Side-chain requirements of an antibody Fv directed at an (R)-hydratase

The target is an (R)-hydratase from Alphaproteobacteria: MGIDGQKAIAEFRITHAEMDVFRALSGDTNPIHDESDYPRRHGFDGAVVYGGLLVAQISRFLGTRLPGPGCVERSITLRYRAPLYVGEPARLIVEVVHANEGLGLVDMKLRIESGSRRIAEGEAAAMLARERVLVEA

The starting binder is an Fv comprising heavy-chain (HC) and light-chain (LC) variable domains: VH: QVQLVQSGAEVKKPGSSVKVSCKASGYRFTDFGISWVRQAPGQGLEWMGRIFPYGGKTNYAQKFQGRVTITADKSTSTAYMELSSLRSEDTAVYYCAREPTPSFVGMGFDYWGQGTTVTVSS VL: QSVLTQPPSASGTPGQRVTISCSGSSSNIGIFAVNWYQQLPGTAPKLLIYDDNIRARGVPDRFSGSKSGTSASLAISGLQSEDEADYYCAALDDDLDAGVFGGGIKLTVL

The site spans the target's Lys7–Phe12 strand, the following Arg13–Thr15 loop, helical residues including His16, Arg60, Phe61 and Arg65, and the Tyr85–Pro89 loop with nearby Arg91. Numbering is sequential along each chain and follows no antibody convention. Binder residues carry HC or LC, and unprefixed residues belong to the target. All structures and binding effects are computed, not measured. Each variant is made from and compared with the template, the best design up to that point.

(1) LC F32W, in CDR-L1, is predicted to make binding weaker. The substitution enlarges a phenyl ring to an indole, but neither the starting Fv nor the variant can be placed reliably on the target, so no contact explains the loss.

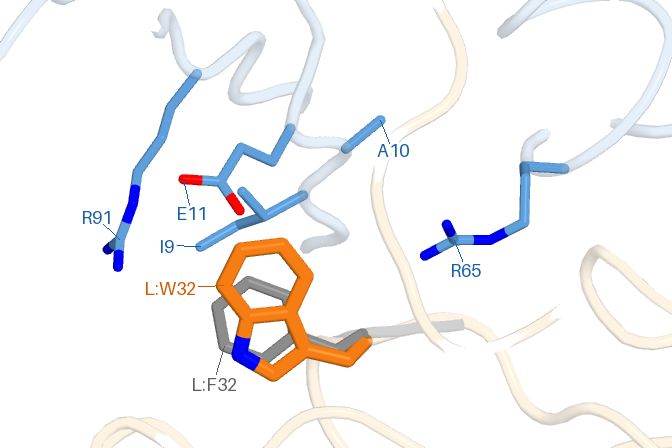
LC F32W with target Ile9, Glu11, Arg65 and Arg91; close-ups show the old side chain in gray, the new in orange and target residues in blue. These views use one predicted model apiece and draw its polar contacts as dashes; the description keeps to bonds found in a majority of the models.

(2) With HC D31W, modelled binding weakens. A small acid in CDR-H1 gives way to a bulky aromatic. The binding mode remains uncertain, and the effects of charge and size cannot be separated.

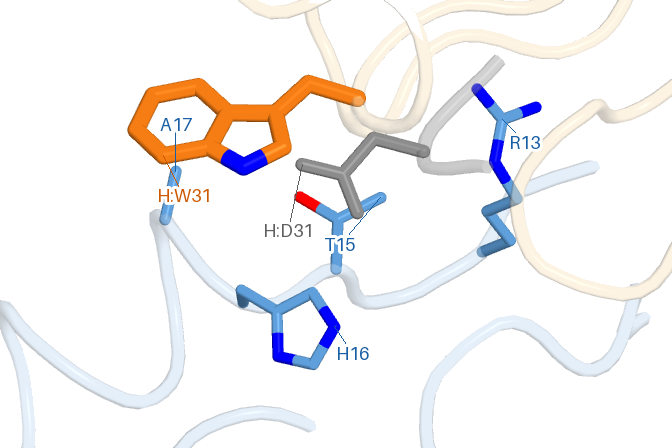
HC D31W with target Arg13, Thr15, His16 and Ala17.

(3) Engagement of the target is expected to wane with LC A33Q. This CDR-L1 position exchanges a methyl group for a longer, polar amide. Crowding is conceivable, but there is no dependable structure to confirm it.

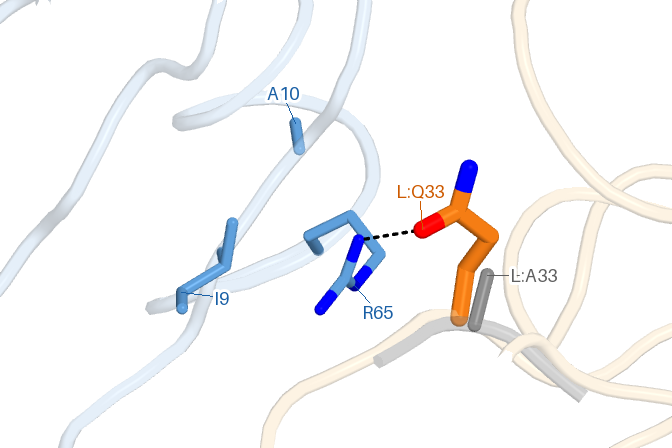
LC A33Q with target Ile9, Ala10 and Arg65.

(4) The predicted affinity of the LC D51Y variant sinks below that of the template. CDR-L2 loses a carboxylate, which might matter at an arginine-rich site, although the contacts are again unresolved.

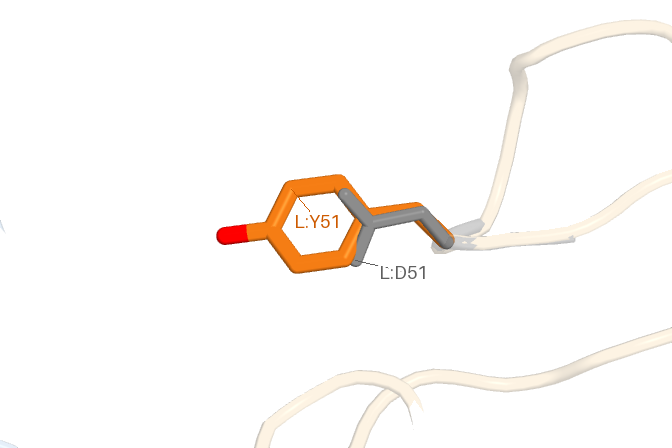
LC D51Y, with the previous binder superimposed on the new pose and no target residue near enough to draw.

(5) HC V105K is computed to be an affinity-reducing change. It puts a long, cationic side chain into CDR-H3. Repulsion by the site's basic residues is plausible, but the complex is too uncertain to show it.

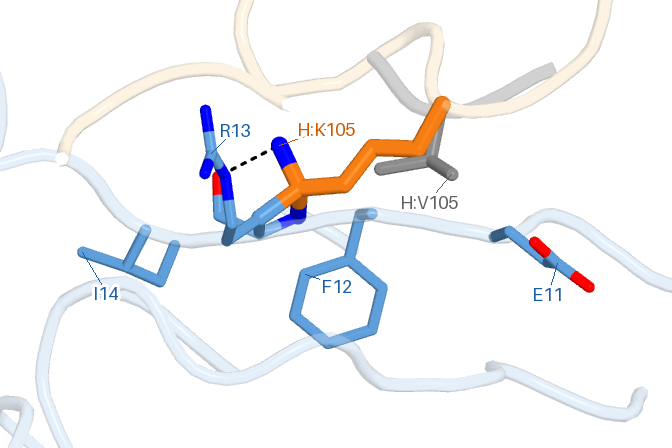
HC V105K with target Glu11, Phe12, Arg13 and Ile14.

(6) For HC D31K, the predicted consequence for complex formation is a loss. No trustworthy geometry emerges, but lysine and tryptophan both fare worse here, suggesting that the CDR-H1 aspartate itself is useful. The starting Fv remains the template.

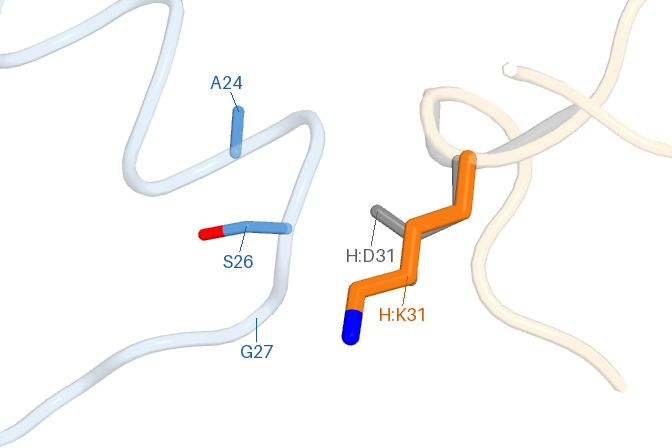
HC D31K with target Ala24, Ser26 and Gly27, the previous binder superimposed on the new pose.

(7) HC P102N makes predicted binding stronger. The previously ill-defined complex now adopts a credible pose, in which the backbone of HC Asn102 hydrogen-bonds to Arg60. Because this is a main-chain contact, the benefit may come from freeing CDR-H3 of proline's constraint more than from the new amide. This variant becomes the template.

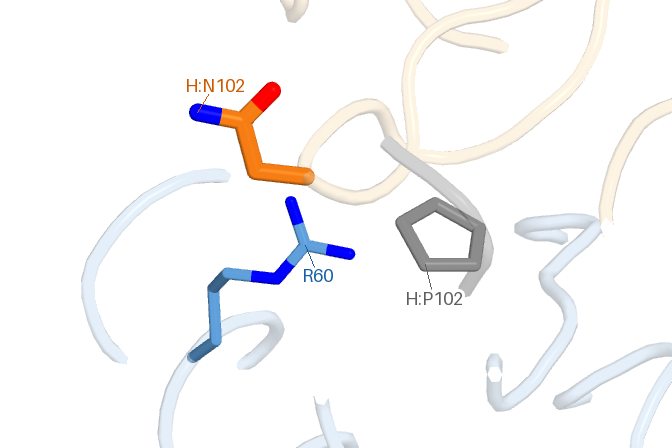
HC P102N with target Arg60, the previous binder superimposed on the new pose.

(8) With HC D31N, computed binding weakens. In the template, HC Asp31 rests against Thr15 and hydrogen-bonds to His16, whereas the variant has no reliable placement. Asparagine preserves size but removes charge, so the three substitutions at this position together suggest a preference for the carboxylate.

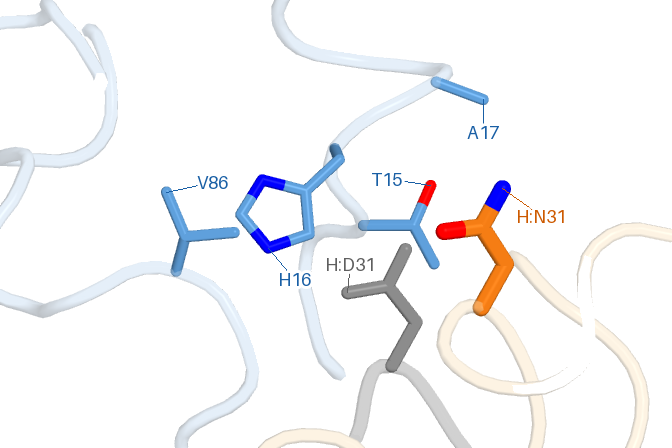
HC D31N with target Thr15, His16, Ala17 and Val86.

(9) Modelled engagement wanes sharply with HC E99Y. HC Glu99, in CDR-H3, only grazes Arg13, yet with tyrosine the complex loses its definition. So slight a contact does not explain so large an effect; lost electrostatic attraction or distortion of the loop may contribute.

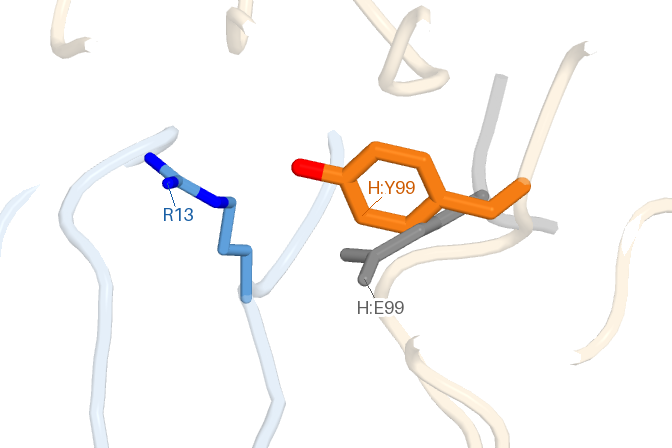
HC E99Y with target Arg13.

(10) The affinity of the HC F104K variant is expected to fall below the template's. HC Phe104, in CDR-H3, nestles among Ala10, Arg60, Phe61 and Arg65, while the lysine variant cannot be positioned with confidence. Lysine probably forfeits the ring's packing and brings positive charge toward two arginines.

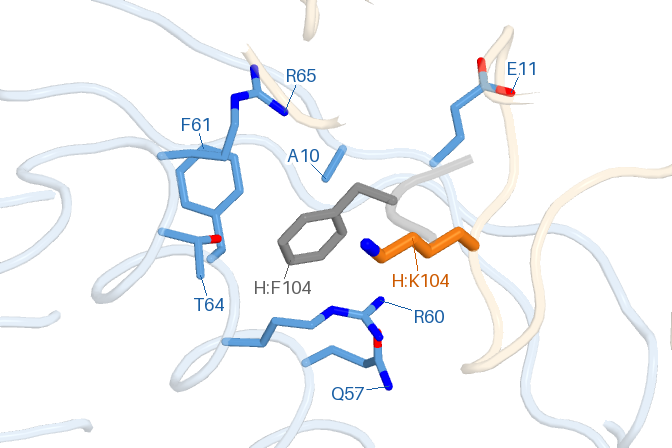
HC F104K with target residues including Ala10, Arg60, Phe61 and Arg65.

(11) HC E99Q is predicted to reduce affinity. The template's marginal contact with Arg13 gives way to an uncertain binding mode. Since glutamine is close to glutamate in size, lost charge is the likelier common factor with the tyrosine variant.

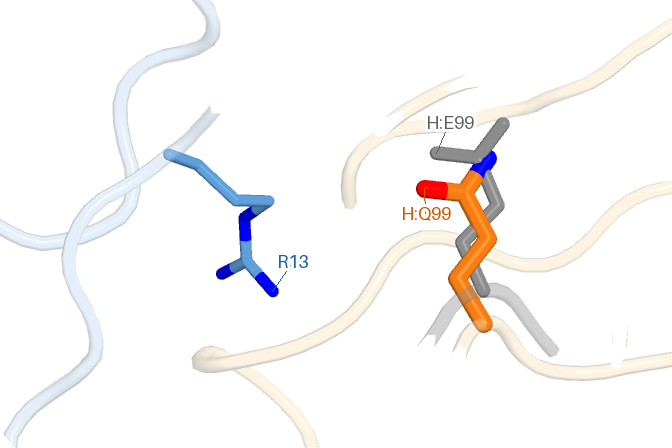
HC E99Q with target Arg13.

(12) The computed consequence of LC F32Y is a loss of binding. LC Phe32 lies against Ile9 and Arg91, and adding a hydroxyl leaves no well-defined complex. Together with the tryptophan result, this suggests that an unadorned phenyl ring fits this surface better than larger, more polar aromatics.

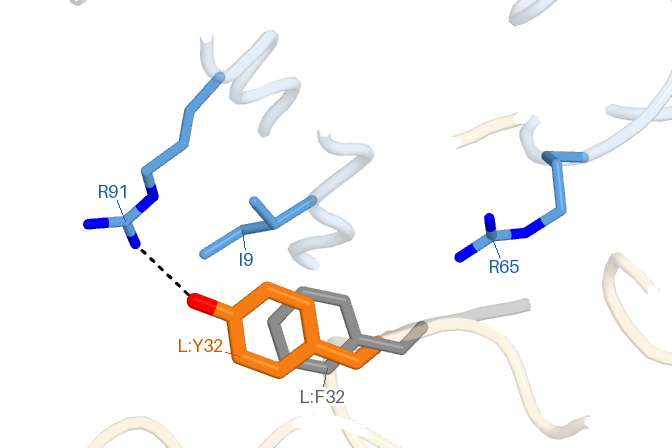
LC F32Y with target Ile9, Arg65 and Arg91.

(13) HC T101N leaves predicted binding about the same. Both residues pack against Thr15 from CDR-H3, and asparagine adds a hydrogen bond to it. That bond may merely repay the cost of desolvating the amide. The template keeps threonine.

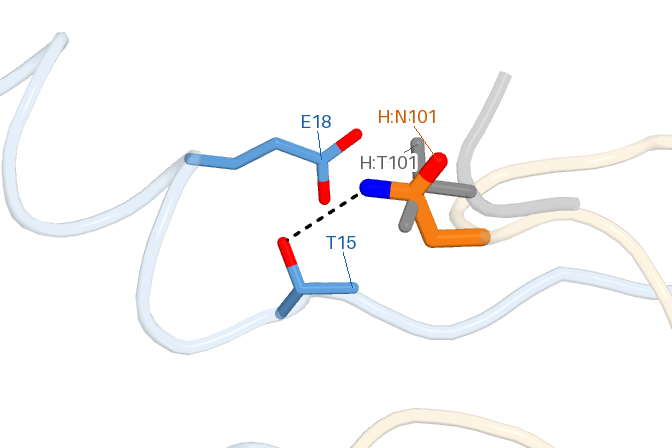
HC T101N with target Thr15 and Glu18.

(14) With LC D51S, binding is expected to weaken. LC Asp51 forms a salt bridge with Arg60 that serine cannot reproduce, and the variant's placement is doubtful. Loss of the negative charge would also account for the earlier tyrosine result.

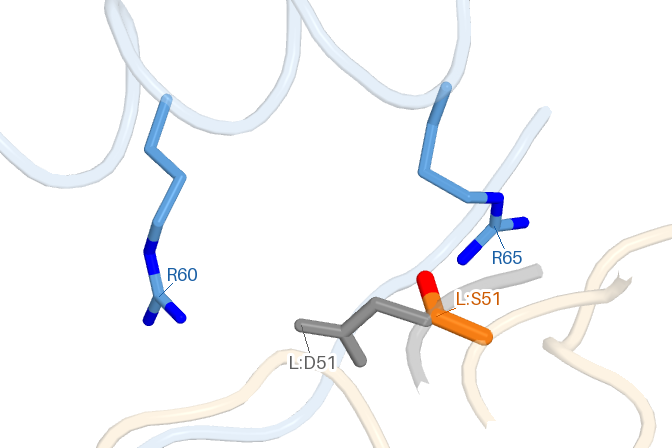
LC D51S with target Arg60 and Arg65.

(15) Predicted engagement intensifies greatly with HC R28Y. In CDR-H1, arginine both packs against and hydrogen-bonds to His16, whereas tyrosine keeps only the packing. Elsewhere, HC Phe32 replaces HC Phe52 against Arg13, the HC Ser103 backbone gains a hydrogen bond to Arg13, and HC Phe104 meets Glu11. An uncharged ring may suit the histidine better and let neighboring loops settle. This variant becomes the template.

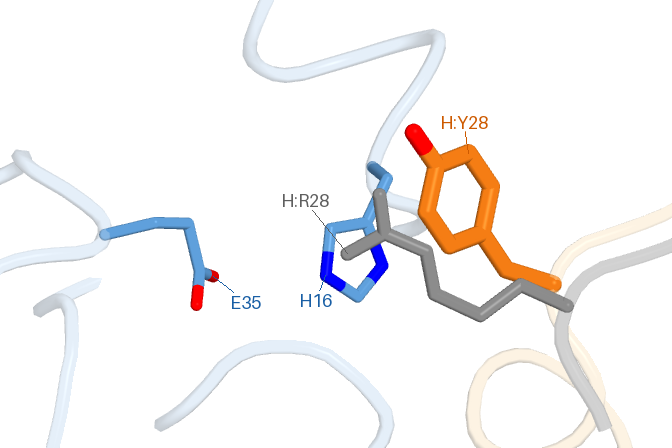
HC R28Y with target His16 and Glu35.

(16) On this template, the modelled affinity of the HC E99Q variant sinks far lower. HC Glu99 now packs against Arg13 and forms a salt bridge with it, while glutamine offers only a backbone hydrogen bond. The three contacts just gained by HC Phe32, HC Ser103 and HC Phe104 also disappear, suggesting that the charge pair organizes this region.

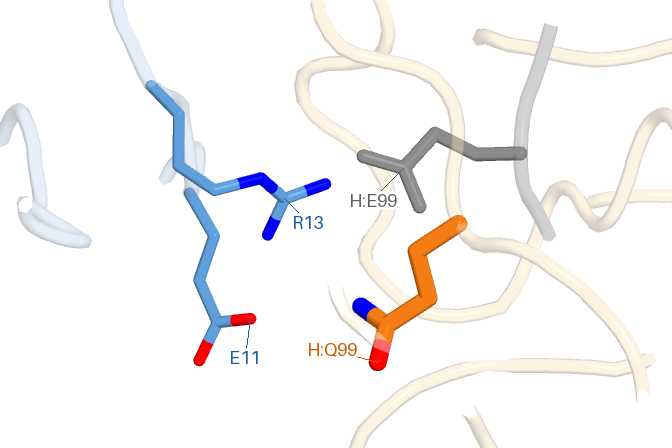
HC E99Q with target Glu11 and Arg13.

(17) HC V105S is computed to be an affinity-enhancing change. Valine packs against Glu11, Phe12 and Arg13 and shares a backbone-to-backbone hydrogen bond with Glu11, which serine scarcely reaches. HC Phe104 takes over that bond in place of its own packing against Glu11, while HC Arg50 approaches the like-charged Arg91. A small, neutral residue, unlike lysine, may let CDR-H3 realign along the strand, although the contacts alone do not explain the gain. The substitution is retained.

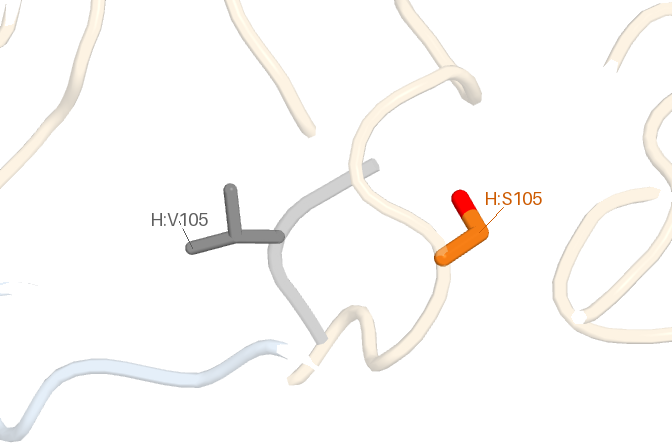
HC V105S, with the previous binder superimposed on the new pose and no target residue near enough to draw.

The best design overall is HC R28Y/P102N/V105S, which has a confidently modelled interface and is predicted to bind far better than the starting Fv: VH: QVQLVQSGAEVKKPGSSVKVSCKASGYYFTDFGISWVRQAPGQGLEWMGRIFPYGGKTNYAQKFQGRVTITADKSTSTAYMELSSLRSEDTAVYYCAREPTNSFSGMGFDYWGQGTTVTVSS VL: QSVLTQPPSASGTPGQRVTISCSGSSSNIGIFAVNWYQQLPGTAPKLLIYDDNIRARGVPDRFSGSKSGTSASLAISGLQSEDEADYYCAALDDDLDAGVFGGGIKLTVL

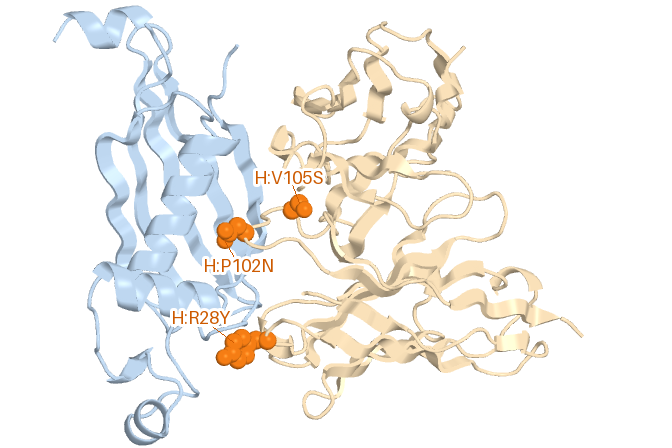
The final complex, with the target in pale blue, the binder in pale orange and side chains that differ from the start as orange spheres.

The predictions favor a binder that combines aromatic packing with acids facing the target's arginines. HC Phe104 sits among Ala10, Phe12, Arg60 and Phe61, HC Tyr28 against His16, and LC Phe32 against Ile9 and Arg91, while HC Asp31 hydrogen-bonds to His16. Unvaried positions add to this pattern: HC Phe32 covers Arg13 and Thr15, HC Phe52 and HC Tyr54 cover the Tyr85–Pro89 loop, and LC Asp52 and LC Asp94 form salt bridges with Arg65 and Arg91, respectively. HC Glu99 and LC Asp51 are also preferred to every replacement tried, although their earlier salt bridges are not among the final contacts.

In CDR-H3, whose backbone bonds to Glu11, Arg13 and Arg60, the predictions favor asparagine over proline at HC 102 and serine over valine at HC 105. They disfavor removing the acids at HC 31, HC 99 or LC 51, placing lysine at HC 104 or HC 105, keeping arginine at HC 28, and enlarging LC 32 or LC 33.